The surface that this nanobody covered on a bacterial DUF4258 domain-containing protein was formed by an arginine-bearing helix, strands with exposed aromatic and aliphatic side chains, and nearby loops, one of them acidic. All structures and outcomes here were computed rather than measured, with changes in binding reflecting how a prediction model rated each interface.

The target sequence was: MIKPEELRKLCTDDTIYLTQHYLLRMRERGIKYQDIKTVLLNGDIIEQYEDDTPFPSCLVMGLTISGKFLHVVCGIGNGLIHVITAYYPSLDKFEDDYKTRKGR

The starting nanobody was: QVQLVESGGGMVQPGGSLRLSCAASGFLFGTHEMSWVRRAPGKGPEWVSDIILRIGITWYADSVKGRFTISRDNAKNTLYLQMNSLKPEDTALYYCARWDFSGNGAYAHWGQGTQVTVSS

Here is the predicted structure of the unmutated complex.
């Protein structure tokens, strides 16, 4: 299980790993690096993916700088937070709390 | 070891349809984001579509919106691209790709590709 204190400890520009190529893809989704960092620093872990490889990962939900809910999936390995993906949760996949998955 | 095998390509007339498949093995399928990317003759790679396998949230290039649908079957470890209303401009070698979140920032794993040819 990834603990919130582990995320907060590693939530710095030097310890968050996100490639330049993948960051550009996130910007096409309207997601900026600072939004990802803000969510990792201040958000809540809402799911744990203990079977993920090469290391366990978790889903963090928080608010972007502009106040939108954002989901960030990340793992911790080799002293780094590895950002796996980020997206704005949609209500066709999540309940109106943006945390609870719909059954479909 | 990660393997991705595309299939379902072929020759079709303009306006036709094809469904591409990507069989995946060697990793936990539902933990990753995957893409379709195509390479037309004499051109570099062009992103087509993304899907988050766990949740099913999708994105499309403007050139294919409304015509192509990315989907997956997590139980079968298979990614799909349904292509409708095909145009000659869609002629390309189509690859599925898995995003590399721990490497050098390129797609980490690619299939061999499946050829789609749209001509009369």
């Amino acid at each position: 299980m990834i603990k919130p204190e582990e995320l907060r400890k590693l939530c710095t520009d030097d310890t968050i790993y996100l490639t330049q190529h993948y960051l550009l893809r996130m910007r096409e989704r309207g997601i900026k690096y600072q939004d990802i960092k803000t969510v990792l620093l201040n958000g809540d872990i809402i799911e744990q993916y203990e079977d993920d490889t090469p290391f366990p990962s978790c889903l963090v939900m928080g608010l972007t700088i502009s106040g939108k809910f954002l989901h960030v999936v990340c793992g911790i390995g080799n002293g780094l937070i590895h950002v796996i993906t980020a997206y704005y949760p949609s209500l066709d996949k999540f309940e109106d709390d943006y945390k609870t998955r719909k059954g479909r | 070891q990660v393997q991705l095998v595309e299939s379902g390509g072929g020759m079709v007339q303009p306006g036709g349809s094809l469904r591409l498949s990507c069989a995946a093995s060697g990793f936990l399928f539902g933990t990753h984001e995957m893409s379709w990317v195509r390479r037309a003759p004499g051109k570099g790679p062009e992103w087509v579509s993304d899907i988050i396998l766990r949740i099913g949230i999708t994105w499309y290039a403007d050139s294919v919106k409304g015509r192509f649908t990315i989907s997956r079957d997590n139980a079968k470890n298979t990614l799909y691209l349904q292509m409708n209303s095909l145009k000659p401009e869609d002629t390309a070698l189509y690859y599925c790709a898995r995003w590399d979140f721990s490497g050098n920032g390129a797609y980490a794993h690619w299939g061999q590709g499946t050829q789609v040819t749209v001509s009369s």

Residues were numbered sequentially along each chain, without an antibody scheme. At the start, binder E33 and D50 formed salt bridges with R29 on the target helix, binder W59 lay against target R29 and Y87, and binder R54 paired with D52 in the target's acidic loop. Each variant was built on the best design so far, called the parent sequence.

The first variant combined I to F at position 55, I to V at 57, S to Y at 102 and A to R at 106. Together these raised predicted affinity, and all were carried forward. In CDR2, isoleucine 55 had touched target Y87 and F94, whereas phenylalanine reached across target Y49, L59, V73, Y87 and R101. In CDR3, serine 102 had only grazed target H82, whereas tyrosine lay against target P54, F55, H82 and I84. Binder V57 kept the contact with target Y87, and binder R106 found no stable partner. The new rings probably helped by burying nonpolar surface, though neither was tested alone.

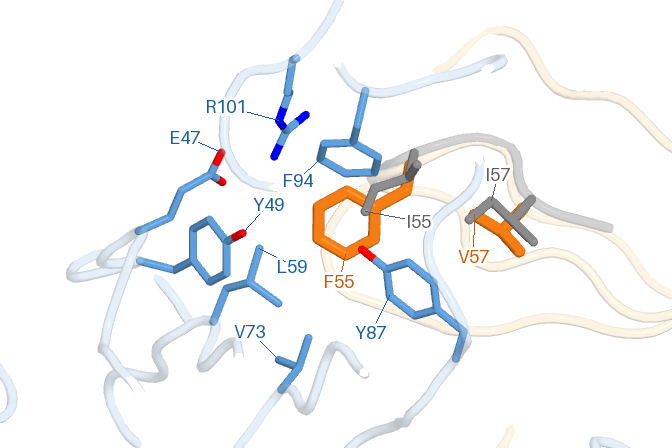
I to F at position 55 and I to V at 57, with old side chains in gray, new ones in orange and target residues, including Y49, L59 and Y87, in blue. Each close-up shows one of several predicted models, with close polar atoms joined by dashes; some don't hold up in repeat predictions, and the text doesn't count them.

Changing E to Y at position 33, F to L at 101 and N to S at 104 yielded a binder expected to grip far less firmly than the parent sequence. Binder E33 had paired with target R29 and hydrogen-bonded to target T85, while binder F101 had rested on target Y22 and I84. The variant could not be placed reliably, but losing the acid beside an arginine was a plausible cost.

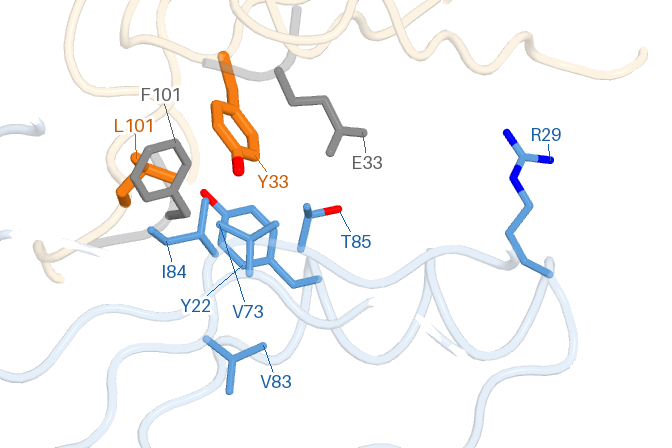
E to Y at position 33 and F to L at 101, with target Y22, R29, I84 and T85.

The variant with L to T at position 28, T to N at 31, L to G at 53 and G to S at 103 was predicted to bind far worse. Binder T31 had touched target D52, and the backbone of binder G103 had hydrogen-bonded to target Y17. Serine may have restricted a loop shape open to glycine, although there was no dependable complex to confirm it.

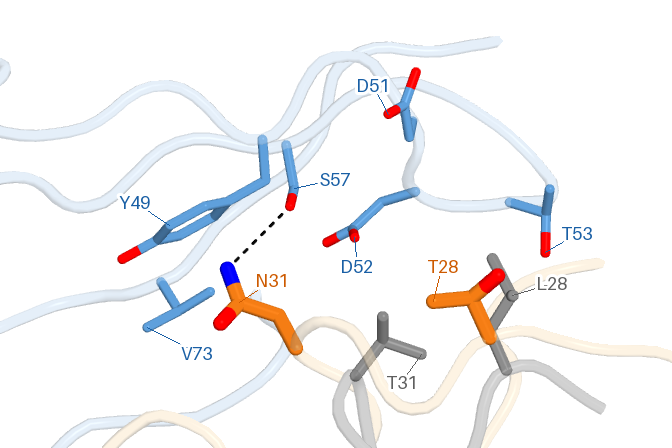
T to N at position 31 and L to T at 28, with target D51, D52 and T53.

The effect of F to G at position 55, W to P at 99 and N to P at 104 was a steep fall in computed affinity. The binding geometry became uncertain. Glycine removed the ring spanning the target strands, and proline replaced a tryptophan that had leaned on target Y22 and R25. The prolines may also have distorted CDR3.

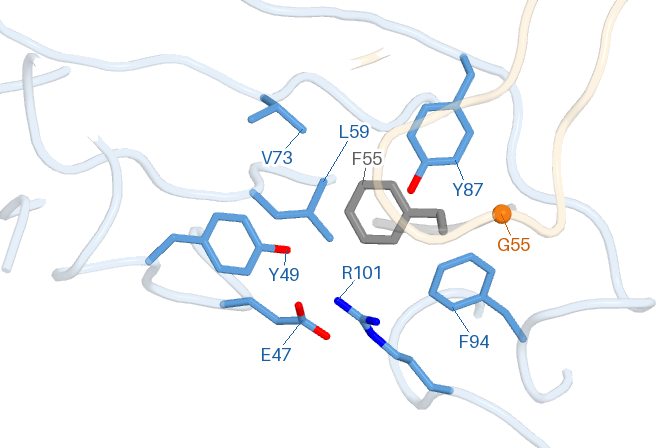
F to G at position 55, overlaid on the parent's pose, with target Y49, L59, V73 and Y87.

With T to S at position 31, F to Y at 55, W to P at 59 and G to I at 105, the modelled grip was much weaker. No trustworthy arrangement emerged. Proline could hardly replace the broad contact of binder W59 with target R29 and Y87, and the added hydroxyl at 55 may have been awkward to bury.

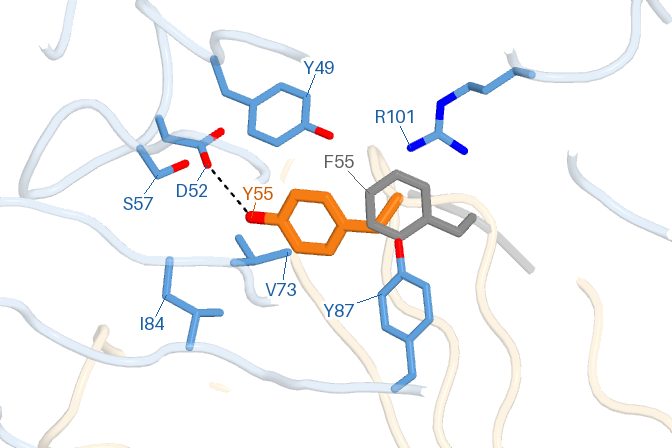
F to Y at position 55, with target Y49, V73, Y87 and R101.

A variant carrying E to Y at position 33, R to Y at 54 and N to Q at 104 bound far worse in the prediction. Its contacts could not be assigned. The tyrosines removed the charges that had paired with target R29 and D52, which suggested that aromatic bulk was a poor substitute for those salt bridges.

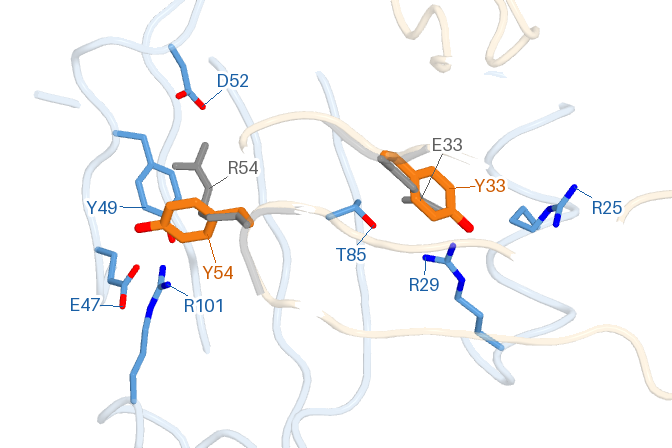
E to Y at position 33 and R to Y at 54, overlaid on the parent's pose, with target R29, D52 and T85.

Introducing T to S at position 31, F to P at 101 and G to S at 105 raised predicted affinity greatly, and this variant became the parent sequence. Binder S31 hydrogen-bonded to target D52, which threonine had simply touched, and binder P101 preserved the contact with target Y22 and I84. The backbone bond from binder G103 to target Y17 gave way to one from binder N104 to target H21, and binder L28 settled against target D51. Binder S105 only brushed the surface. Proline may have steadied CDR3 in a useful shape, but its share of the gain was not isolated.

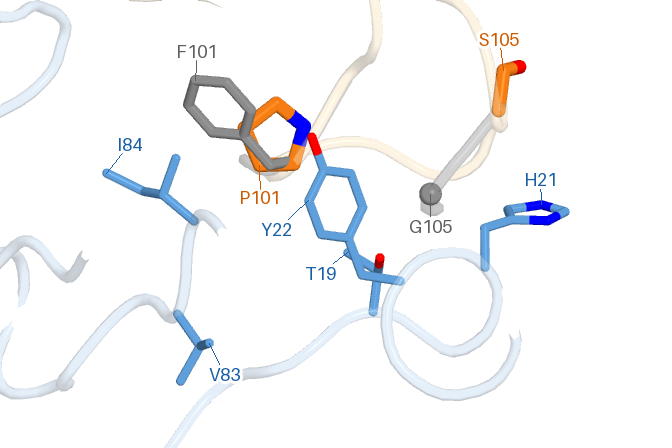
F to P at position 101 and G to S at 105, with target H21, Y22 and I84.

Changing H to Y at position 32, I to E at 52 and A to S at 108 gave a binder expected to hold less firmly. Binder E52 lay against target Y87 as isoleucine had, Y32 skimmed the target's T53 and P54, and position 108 made no lasting contact. Binder R54 lost a backbone hydrogen bond to target R101, but other contacts came and went, leaving no clear cause.

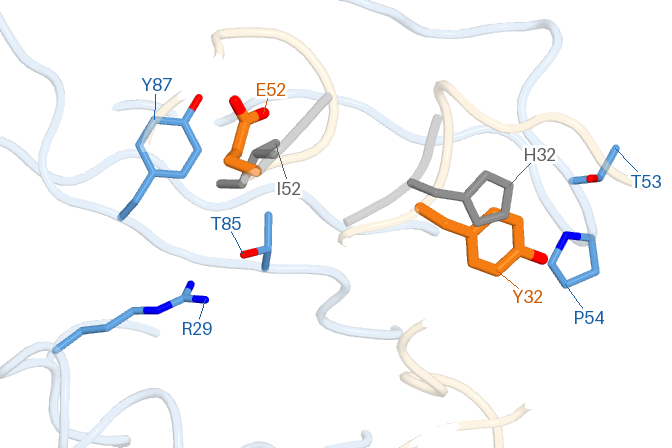
I to E at position 52 and H to Y at 32, with target T53, P54 and Y87.

The variant with S to N at position 31, F to H at 55 and R to G at 106 was computed to bind far worse. Binder N31 added a hydrogen bond to target S57, and binder H55 formed others with target Y87 and R101. However, position 55 gave up target Y49, L59 and V73, and glycine lost most of the arginine's contact with target H21. The new polar bonds apparently did not repay the lost packing.

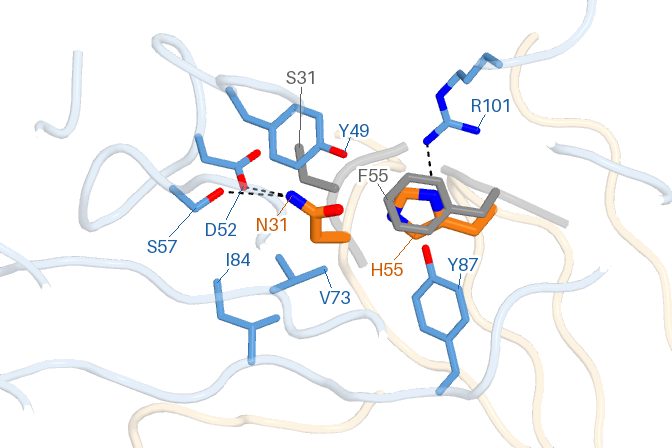
F to H at position 55 and S to N at 31, with target D52, S57, Y87 and R101.

Together, E to W at position 33, F to Y at 55, V to M at 57 and W to Y at 59 sharply lowered predicted affinity. The complex was too uncertain to interpret. Every replaced residue had contacted target R29 or Y87, so charge pairing and fit were probably disturbed at once.

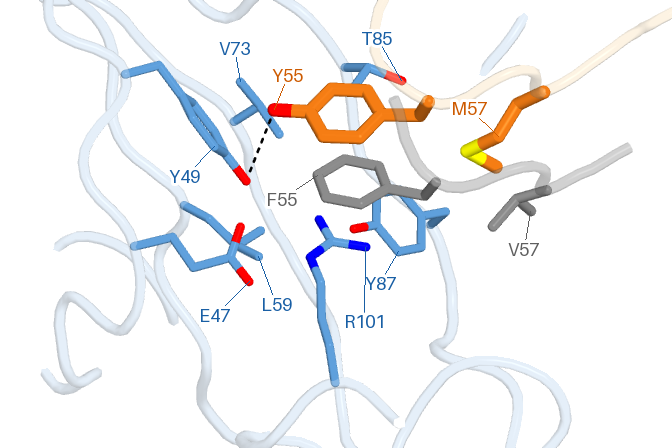
F to Y at position 55 and V to M at 57, with target Y49, L59 and Y87.

Substituting E to N at position 33, I to M at 52, W to S at 99 and N to L at 104 produced a far looser modelled grip. Binder N33 and S99 no longer engaged the target helix, and the nanobody shifted, bringing its M52 onto target T85 and its L104 onto target P54. A new salt bridge between binder K65 and target E28 seemed insufficient to compensate.

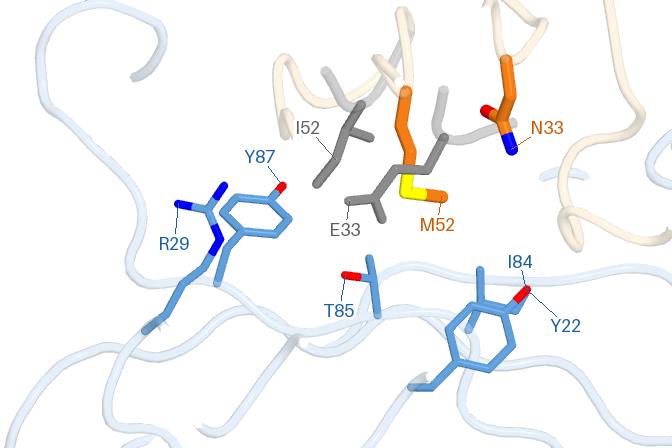
I to M at position 52 and E to N at 33, with target R29, T85 and Y87.

The variant combining S to G at position 31, G to Y at 56, W to P at 59 and D to G at 100 was expected to bind much worse. It had no reliable placement. Likely costs included the loss of the hydroxyl offered to target D52 and of the indole covering target R29 and Y87.

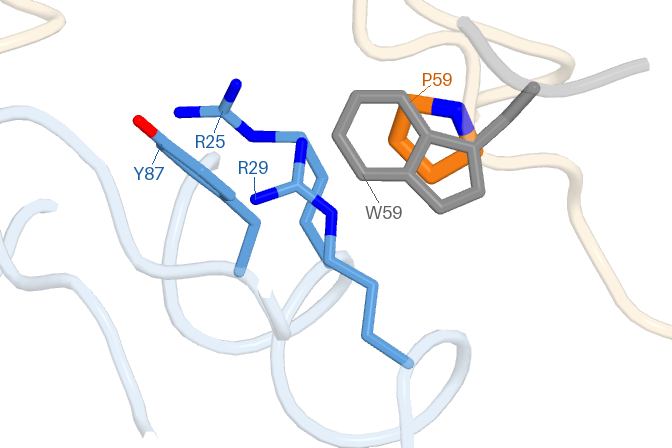
W to P at position 59, with target R25, R29 and Y87.

The result of L to V at position 28, E to D at 33, W to Y at 59 and S to R at 105 was a large drop in computed affinity. Binder D33 kept glutamate's bonds to target R29 and T85, and binder R105 gained a backbone hydrogen bond with target H21. Yet valine lost target D51, tyrosine lost target Y87, and binder S31 lost its bond to target D52. Similar but smaller side chains may have lacked the necessary reach.

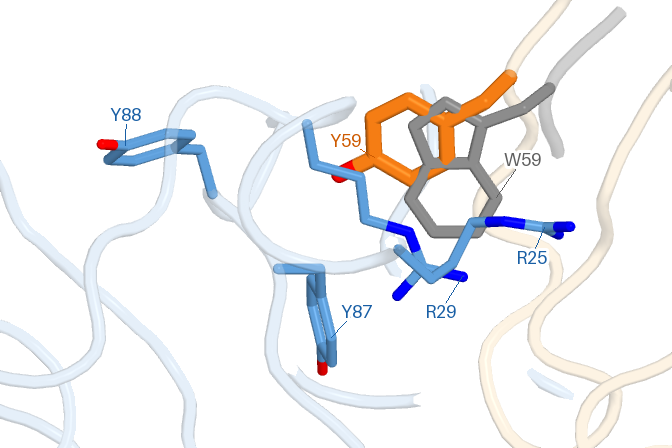
W to Y at position 59, with target R29 and Y87.

Changing I to E at position 52, L to G at 53, W to G at 99 and A to S at 108 yielded a binder predicted to grip more firmly, and it became the parent sequence. Glycine 99 barely reached target Y22 and R25, where tryptophan had rested, but target R25 gained a salt bridge with binder E33 and a backbone hydrogen bond with binder R106. Removing the indole may have freed that arginine for polar partners. Binder E52 stayed on target Y87, and binder F55 gained target F94. The changes at 52, 53 and 108 had all appeared in rejected variants, a reminder that a group's outcome did not judge each member.

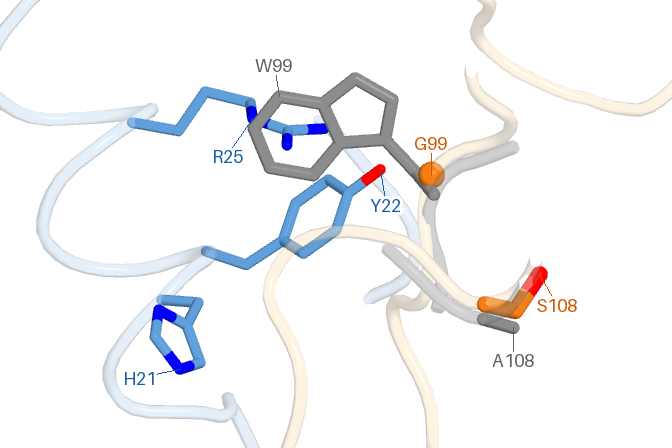
W to G at position 99 and A to S at 108, with target H21, Y22 and R25.

The variant with E to N at position 52, G to S at 103, S to T at 105 and R to G at 106 was modelled as binding far worse. Binder R106 had by now engaged target H21 and R25 and formed a salt bridge with target E28, whereas glycine only grazed the helix. Binder N52 scarcely met target Y87, and binder E33 lost its bonds to target R25 and T85. The polar network around the helix appeared to have loosened.

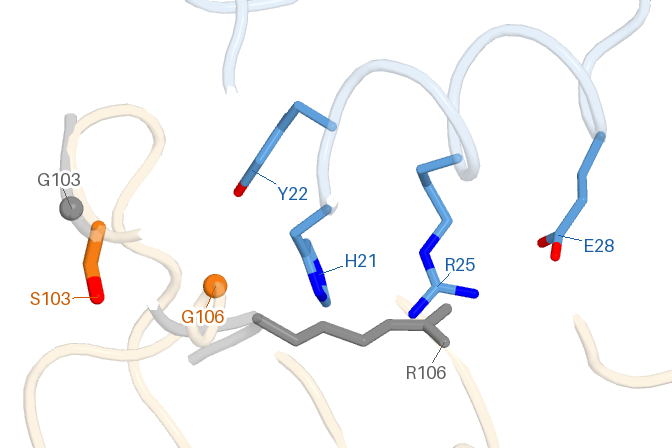
R to G at position 106 and G to S at 103, with target H21, R25 and E28.

Combining S to G at position 31, E to Q at 33, P to L at 101 and G to S at 103 lowered expected affinity severely. No credible complex resulted. Glutamine resembled glutamate in size but lacked the charge that had paired with target R25 and R29, and the changes at 101 and 103 may have reshaped CDR3.

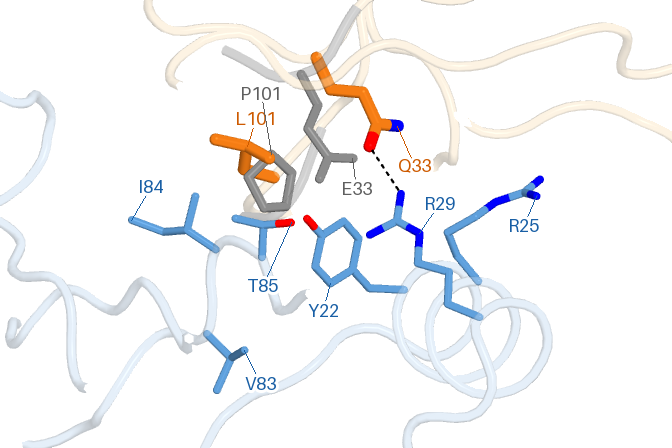
E to Q at position 33 and P to L at 101, with target Y22, R25, R29 and I84.

Changing G to S at position 30, F to H at 55, S to G at 105 and R to G at 106 left a far weaker predicted grip. Binder H55 hydrogen-bonded to target E47, Y87 and R101 but lost phenylalanine's contacts with target L59 and K93, and glycine 106 forfeited the salt bridge to target E28. Positions 30 and 105 made little contact before or after, so the other changes were the likelier causes.

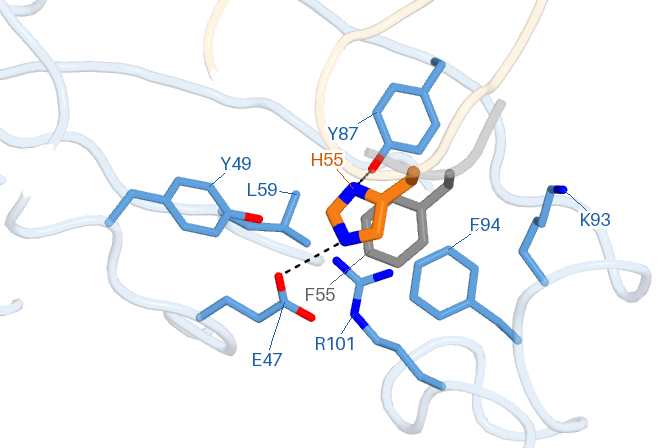
F to H at position 55, with target E47, L59, Y87 and R101.

The best design overall was the variant that introduced G99, and it was predicted to bind far better than the starting nanobody. It had accumulated S31, E52, G53, F55, V57, G99, P101, Y102, S105, R106 and S108.

Its sequence was: QVQLVESGGGMVQPGGSLRLSCAASGFLFGSHEMSWVRRAPGKGPEWVSDIEGRFGVTWYADSVKGRFTISRDNAKNTLYLQMNSLKPEDTALYYCARGDPYGNSRYSHWGQGTQVTVSS

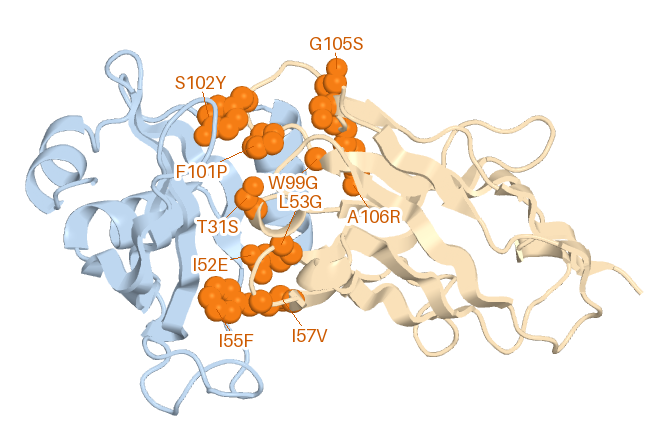
The final complex, with the target in pale blue, the binder in pale orange and side chains that differ from the start as orange spheres.

Against the target helix, the predictions favored complementary charge: acids at binder positions 33 and 50 facing target R25 and R29, and an arginine at 106 reaching target E28, with glycine at 99 apparently leaving room. Over the strands and loops they favored aromatic packing, with binder F55 near target L59 and F94, binder W59 across target R29 and Y87, and binder Y102 on target P54, F55, H82 and I84. A compact proline at 101 suited target Y22 and I84, and binder R54 paired with target D52.

The predictions disfavored every variant that replaced binder E33, F55, W59, G103 or R106, or put leucine at 101, although these changes always came with others. Above all, they argued against removing the charges facing the helix or trading broad nonpolar contact for extra hydrogen bonds.